# Reshaping a minibinder for a head decoration protein

The target was a head decoration protein from Actinomycetes, or possibly one domain of it. The site on it combined loops, strands and a little helix, and the binder was a 65-residue miniprotein.

Target sequence: MDLSLKTETFGQEDQTWLDSAHGTDAARSVTIDITKGFTAGTHWPAGHLPSGTKLGKVTASGKYGLYDDAATDGRQTLVGFTLTAQKIGTGDVIAPLFDHGRVNESKLPFTVDAAGKADVAGRIQFV

Starting binder: SDDNEVVTLDEFERRYPRYPTERRFFRDLFEQNGISPTEIDDPDLRENARLMYRDLKRIIDRLEQ

Computed backbone of the complex, before any changes:
């Protein structure tokens, strides 16, 4: 077992959650409403949302917020992950949504539950 | 390669011609905000543009080898 590689991977939080290039060239532009499900100290303690942030669609606005299985505004259904990190300011944020491909779930910045994995079954493979 | 390099949209398009979706997304970010990267006054918007360029470059460099 290569412990030095694990240490280096643990210290570099970027796009390691992507297991293949499949789907990255088909990402689509979405608008994130930073008021929907996010907590600044948890989700952007350094002022940016990490690549691989789990998203759900807010039905009423068509914007996206943090996937939360307990939500009732549409975010209870996982749609995919942000392909890139985003700087957080005072308003909406544009992000590329990754919604097809292969994801290394142990490398995601935020844990996805079984309900979330079921929401994307057939288009995202978790490894 | 230098992952901290500040690269224009034109330079990105020359280096990675195979990724038109990523180029279109990066261009749309600037067009939605109405400013070239060198003319963005809002430091948060400028940093967001830099992060998107950085991460798209990292994805391409790591997964398309």
């Amino acid at each position: 077992m290569d412990l030095s590689l694990k240490t280096e991977t643990f210290g570099q939080e970027d796009q390691t959650w992507l297991d293949s290039a499949h789907g990255t060239d088909a990402a689509r532009s979405v608008t994130i409403d930073i008021t929907k499900g996010f907590t600044a100290g948890t989700h952007w303690p350094a002022g940016h949302l990490p690549s691989g942030t789990k998203l759900g669609k807010v039905t009423a606005s068509g914007k996206y917020g943090l996937y939360d299985d307990a939500a009732t505004d549409g975010r209870q259904t996982l749609v995919g992950f942000t392909l890139t990190a985003q700087k957080i300011g005072t308003g909406d944020v544009i992000a590329p949504l990754f919604d097809h491909g292969r994801v290394n779930e142990s490398k995601l910045p935020f844990t996805v539950d079984a309900a979330g994995k079921a929401d994307v079954a057939g288009r995202i493979q978790f490894v | 390669s230098d992952d901290n390099e500040v690269v224009t949209l034109d330079e990105f398009e020359r280096r990675y011609p195979r990724y038109p979706t990523e180029r279109r997304f990066f261009r749309d970010l600037f067009e939605q905000n109405g400013i070239s990267p060198t003319e963005i006054d809002d430091p948060d918007l400028r940093e967001n543009a830099r992060l998107m360029y950085r991460d798209l470059k990292r994805i391409i460099d790591r997964l398309e080898q």

The binder's helix 2 lay against the target's Asp25, Ile94 and Pro96. Its helix 3 ran along the target's loop from Leu83 to Lys87 and reached another loop, around Gln15 and Leu18.

All structures were predicted, and every outcome came from comparing computed interfaces rather than from measurement. Each swap was made in the binder, and each variant was judged against the parent sequence, the best design up to that point.

## Along helix 3

The L56F variant was predicted to keep the affinity of the parent sequence. The binder's Leu56 had rested against the target's Thr84, and the phenylalanine also reached the target's Leu83 and Pro96. There seemed to be room for a ring, but no reward for it, and leucine stayed.

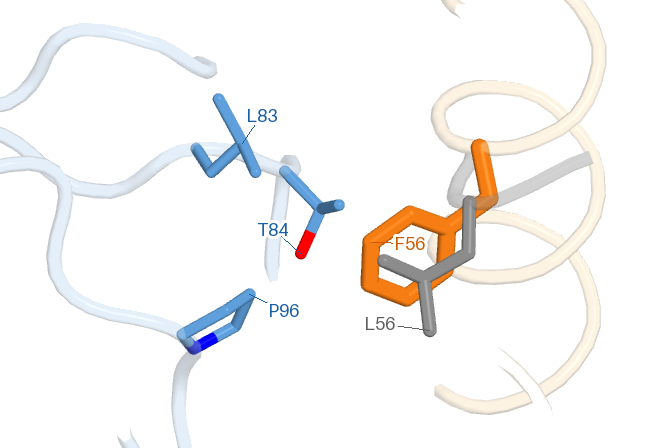
L56F, with the old side chain in gray, the new one in orange and the target's Leu83, Thr84 and Pro96 in blue. Only one of the repeated predictions is pictured each time, with dashes for its possible hydrogen bonds; the description keeps to bonds found in a majority of the models.

With E47Q, the binder's modelled hold on the target was looser. Its Glu47 had lain against the target's Lys87, whereas the variant could not be placed reliably. Glutamine has nearly the same shape but no charge, so attraction to the lysine may have mattered.

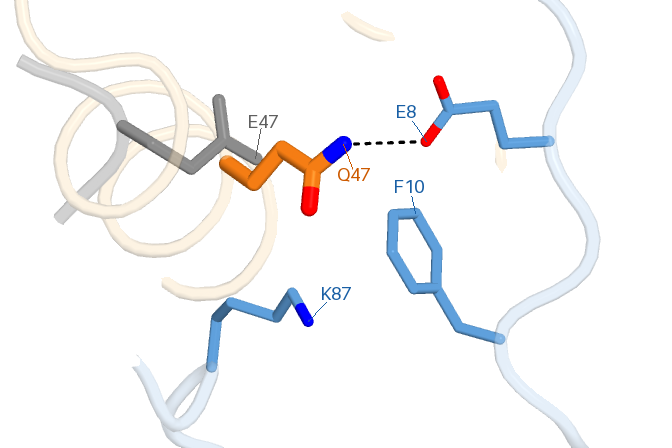
E47Q with the target's Glu8, Phe10 and Lys87.

Following L63D, the complex showed improved predicted binding. The binder's Leu63 had touched the target's Leu18, Ser20 and Ala21, and aspartate kept only Ala21. However, the pose shifted: the binder's Arg24 formed a hydrogen bond to the target's Ala27 backbone, and its Asp28 to the target's Ser29. These helix 2 gains plausibly outweighed the contacts lost along helix 3. L63D entered the parent sequence.

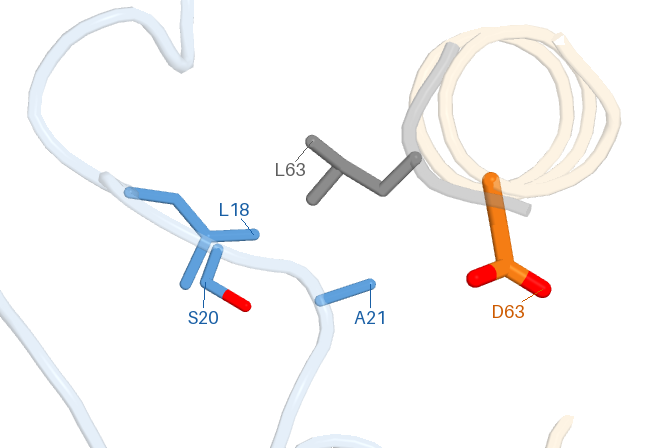
L63D with the target's Leu18, Ser20 and Ala21.

The E47T variant was expected to lose affinity. Threonine still touched the target's Lys87, but the binder's Asp55 and Arg62 lost hydrogen bonds to the target's Gln15. Both replacements for the binder's Glu47 had removed its charge, suggesting that contact alone was insufficient.

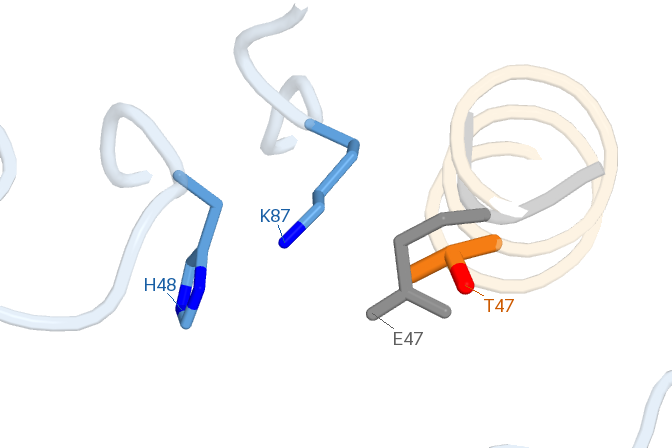
E47T with the target's His48 and Lys87.

## The face of helix 2

E22A loosened the predicted hold. The binder's Glu22 had only grazed the target's Thr24, and alanine made no lasting contact. So small a difference did not explain the loss.

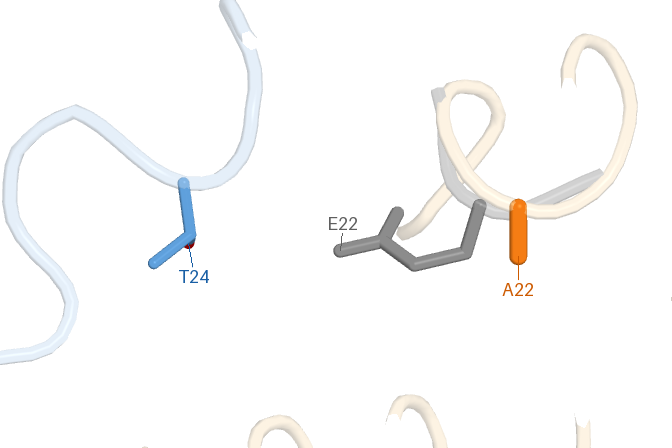
E22A with the target's Thr24.

After F25L+Q32N, modelled binding improved. The binder's Leu25 met the target's Ala27, Arg28 and Pro96, as phenylalanine had, and its Asn32 kept the contact with the target's Ile94. The binder's Ile59 regained the target's Thr24, while its Leu29 and Asp63 lost contacts. Smaller side chains may have let the helices settle differently, though this variant could not separate the swaps. Both were carried forward.

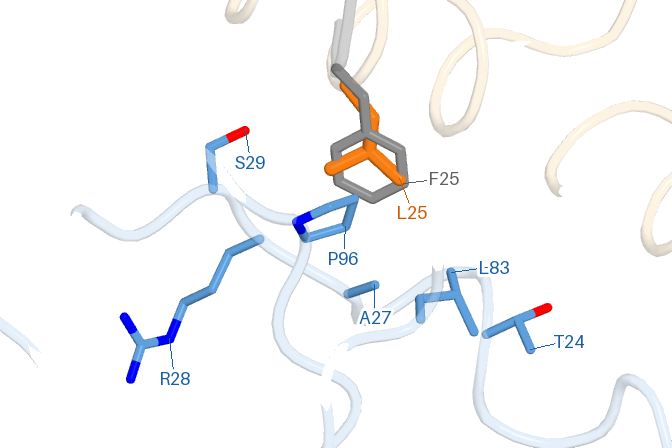
F25L with the target's Thr24, Ala27, Arg28, Ser29, Leu83 and Pro96.

The R24Y variant was predicted to match the parent's affinity. The binder's Arg24 had hydrogen-bonded to the target's Ala27 backbone, while tyrosine found no stable partner. That bond appeared dispensable, although arginine was retained.

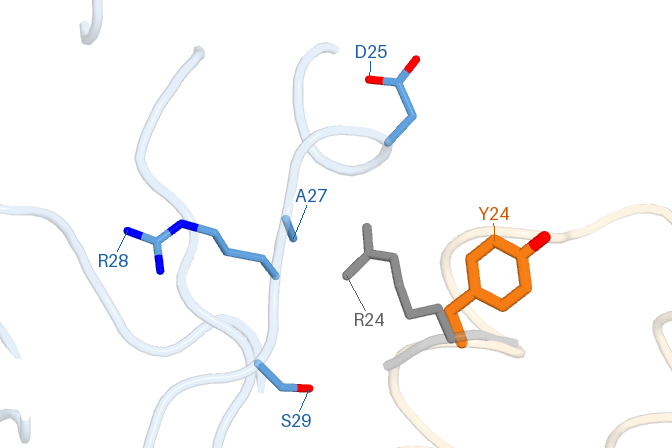
R24Y with the target's Asp25, Ala27, Arg28 and Ser29.

With L25E, the computed hold was far looser. Glutamate kept the target's Pro96 but lost Ala27 and Arg28. A nearby arginine might seem to invite an acid, yet this spot probably needed nonpolar packing, and shielding a charge from water is costly.

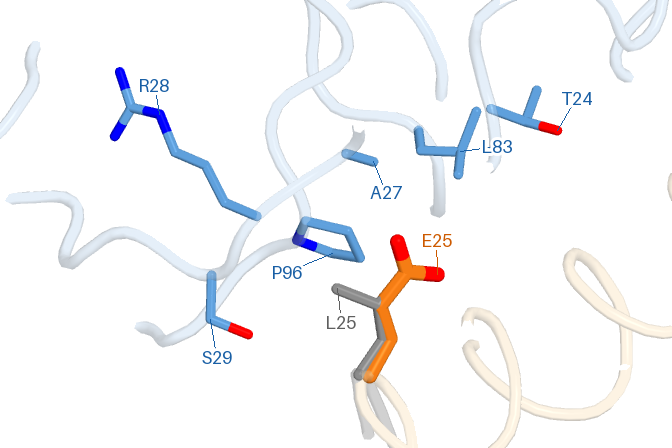
L25E with the target's Ala27, Arg28 and Pro96.

## The middle of helix 3 and a binder loop

Following N48D, predicted binding was severely impaired. The binder's Asn48 had hydrogen-bonded to the backbone of the target's Lys87, and the variant had no dependable placement. Asparagine can donate a hydrogen bond to a backbone carbonyl and aspartate cannot, a likely reason that the similar shape did not suffice.

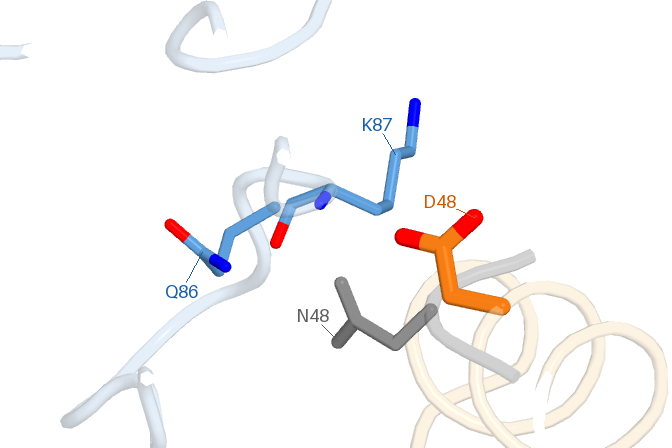
N48D laid onto the earlier design's pose, with the target's Gln86 and Lys87.

The D55R variant was expected to lose much of its affinity. The binder's Asp55 had touched the target's Gln15 and Thr84 and hydrogen-bonded to its Ala85 backbone. With arginine, the binding position became uncertain. A long, positive side chain presumably could not replace a short hydrogen-bond acceptor.

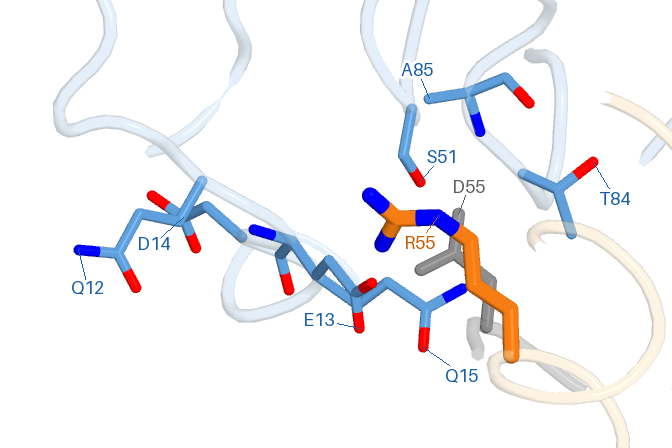
D55R with the target's Glu13, Gln15, Thr84 and Ala85.

I35L tightened the modelled hold. Neither side chain at this binder loop position made sustained contact with the target. Elsewhere, the binder's Asn48 picked up the target's Gln86, and its Asp55 stopped resting against the target's Gln15. The benefit was presumably indirect, perhaps through the way the loop positioned the helices. I35L joined the parent sequence.

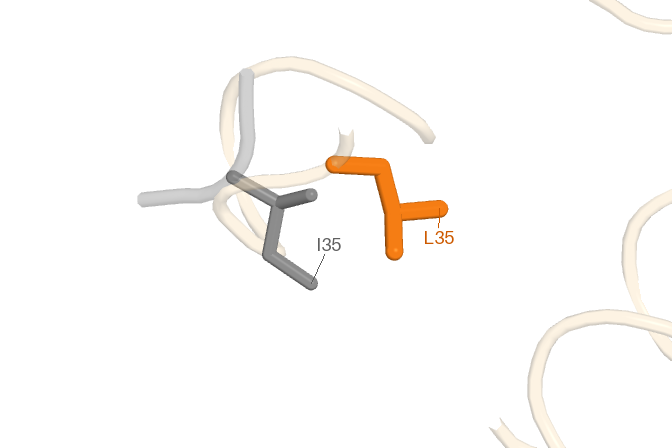
I35L, with no target residue near enough to be drawn.

## Across both helices

Following N32Q, predicted binding was essentially unchanged. The restored glutamine lay against the target's Ile94 just as asparagine had. This pointed to F25L as the more likely source of the earlier paired gain, although the background now included I35L. The binder kept Asn32.

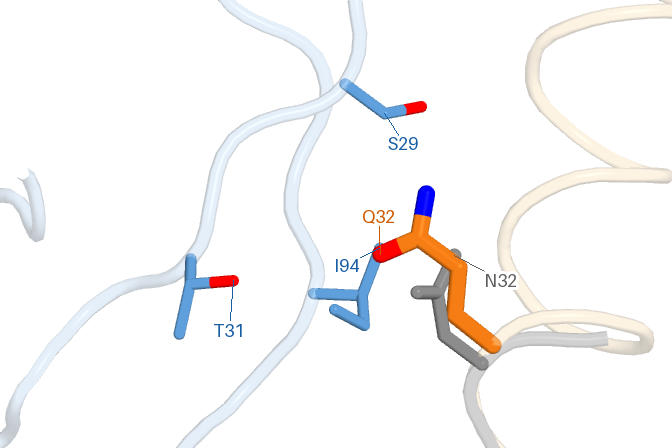
N32Q with the target's Ser29, Thr31 and Ile94.

The R24W+M52P variant was predicted to lose affinity sharply. The binder's Arg24 had bonded to the target's Ala27, and its Met52 had nestled against the target's Thr84 and Pro96; the variant yielded no trustworthy arrangement. Proline disrupts helices, and tyrosine had been tolerated at binder position 24, so M52P was the stronger suspect, though it was not tested alone.

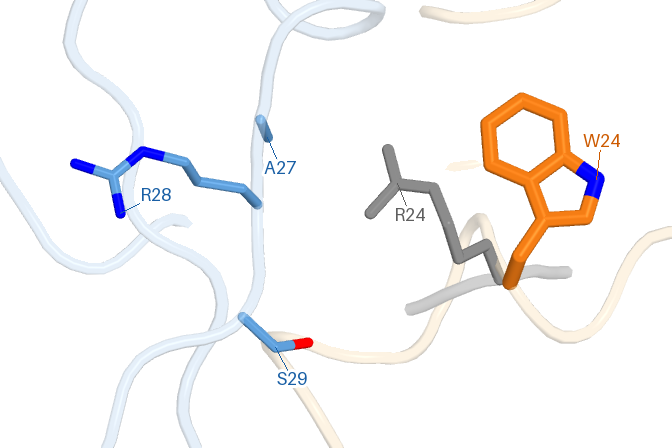
R24W laid onto the earlier design's pose, with the target's Ala27, Arg28 and Ser29.

With L25N+N48K, the expected hold was much looser, and the binder could not be positioned with confidence. One swap put a polar group where leucine had met the target's Ala27, Arg28 and Pro96. The other replaced the amide bonded to the target's Lys87 with a positive charge. Either could have been responsible.

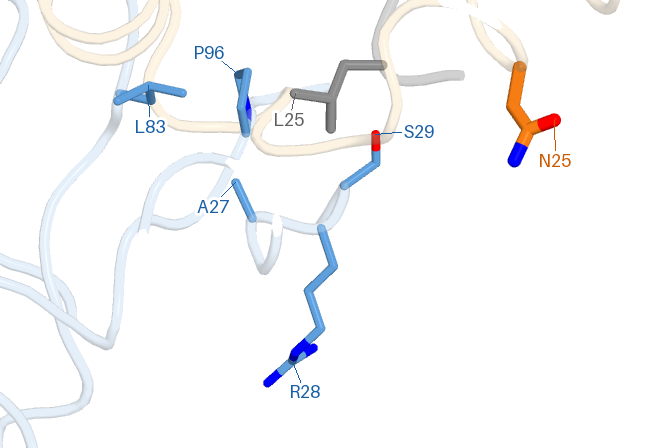
L25N laid onto the earlier design's pose, with the target's Ala27, Arg28 and Pro96.

After D55I, modelled binding was greatly impaired, again without a reliable placement. Isoleucine's side chain could not reproduce the aspartate's hydrogen bond to the target's Ala85 backbone. Together with D55R, this suggested a need for a compact acceptor at binder position 55.

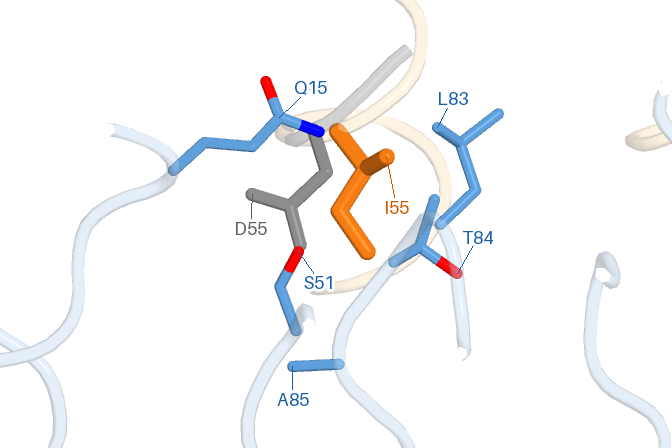
D55I laid onto the earlier design's pose, with the target's Gln15, Thr84 and Ala85.

## In and around the charged residues of helix 3

The R58H+R62A variant was predicted to retain the parent's affinity. The binder's Arg58 had only brushed the target, as did histidine. Alanine gave up the hydrogen bonds from the binder's Arg62 to the target's Gln15 and Leu18 backbones. Those bonds apparently added little, unless other changes compensated. Neither swap was adopted.

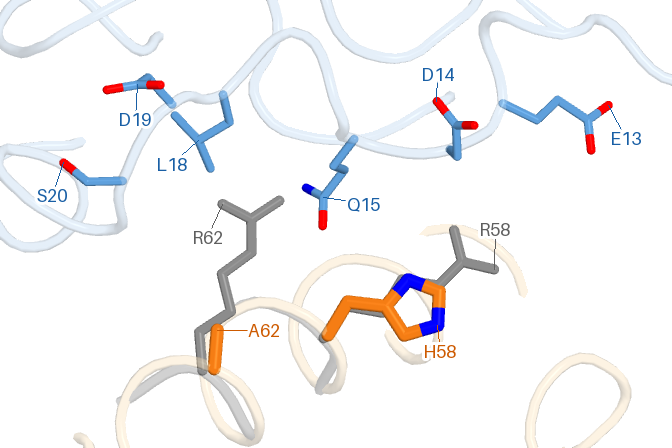
R58H+R62A with the target's Glu13, Asp14, Gln15 and Leu18.

D44S+R54K loosened the computed hold. At binder position 44, serine barely reached the target's Lys87, which aspartate had leaned against. At position 54, lysine lost arginine's salt bridge to the target's Glu13. A new hydrogen bond from the binder's Glu47 to the target's His48 evidently did not compensate, and neither swap could be singled out.

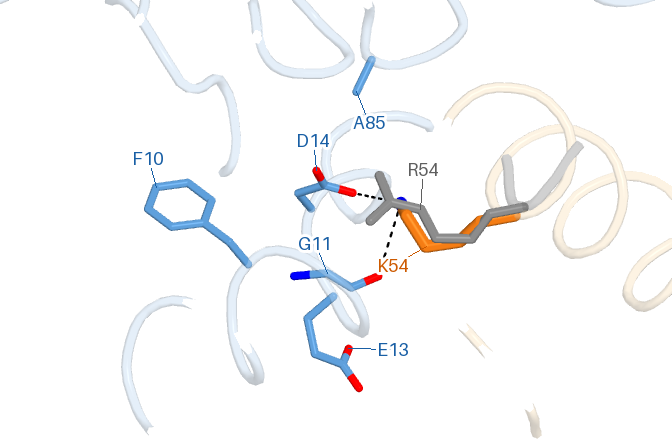
R54K with the target's Glu13, Asp14 and Ala85.

Following R50T+L56F, predicted binding was heavily impaired. Binder position 50 had no consistent target contact before or after, while the binder's Phe56 added the target's Pro96. The binder's Glu47 gained a salt bridge to the target's Lys87, but its Asp44, Asn48 and Arg62 each lost packing. Threonine's poor fit in helices may have contributed, but L56F had been neutral only in the starting design, so the cause remained open.

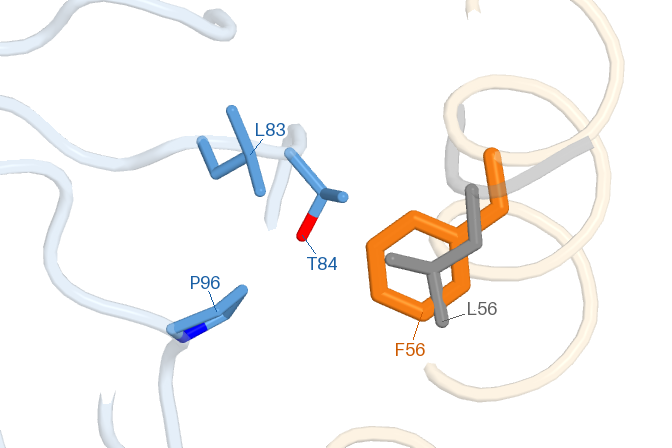
L56F with the target's Leu83, Thr84 and Pro96.

## What this target wants from a binder

The best design overall carried F25L+Q32N+I35L+L63D. Its modelled interface was confident, and it was predicted to bind far better than the start.

Final binder: SDDNEVVTLDEFERRYPRYPTERRLFRDLFENNGLSPTEIDDPDLRENARLMYRDLKRIIDRDEQ

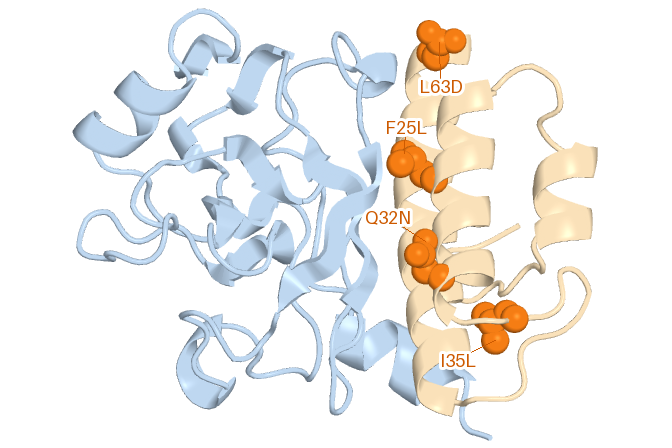
The final complex, with the target in pale blue, the binder in pale orange and the side chains that differ from the start as orange spheres.

The predictions favored a binder that read the backbone of the target's loop with short polar side chains: Asn48 bonded to the target's Lys87, and Asp55 to the target's Ala85. They also favored a nonpolar residue, preferably leucine, at binder position 25 against the target's Ala27, Arg28 and Pro96, and glutamate at position 47 beside the target's Lys87.

Away from these anchors, the binder's Asp63 and Leu35 were preferred, probably for indirect effects on the pose, and its Glu22 was worth keeping. Paired swaps gave weaker support for retaining its Asp44, Arg50, Met52 and Arg54. Binder positions 24, 32, 58 and 62 appeared more forgiving.

The predictions argued against an acid at binder position 25 or 48, loss of charge at 47, a long basic or nonpolar side chain at 55, and probably proline within helix 3.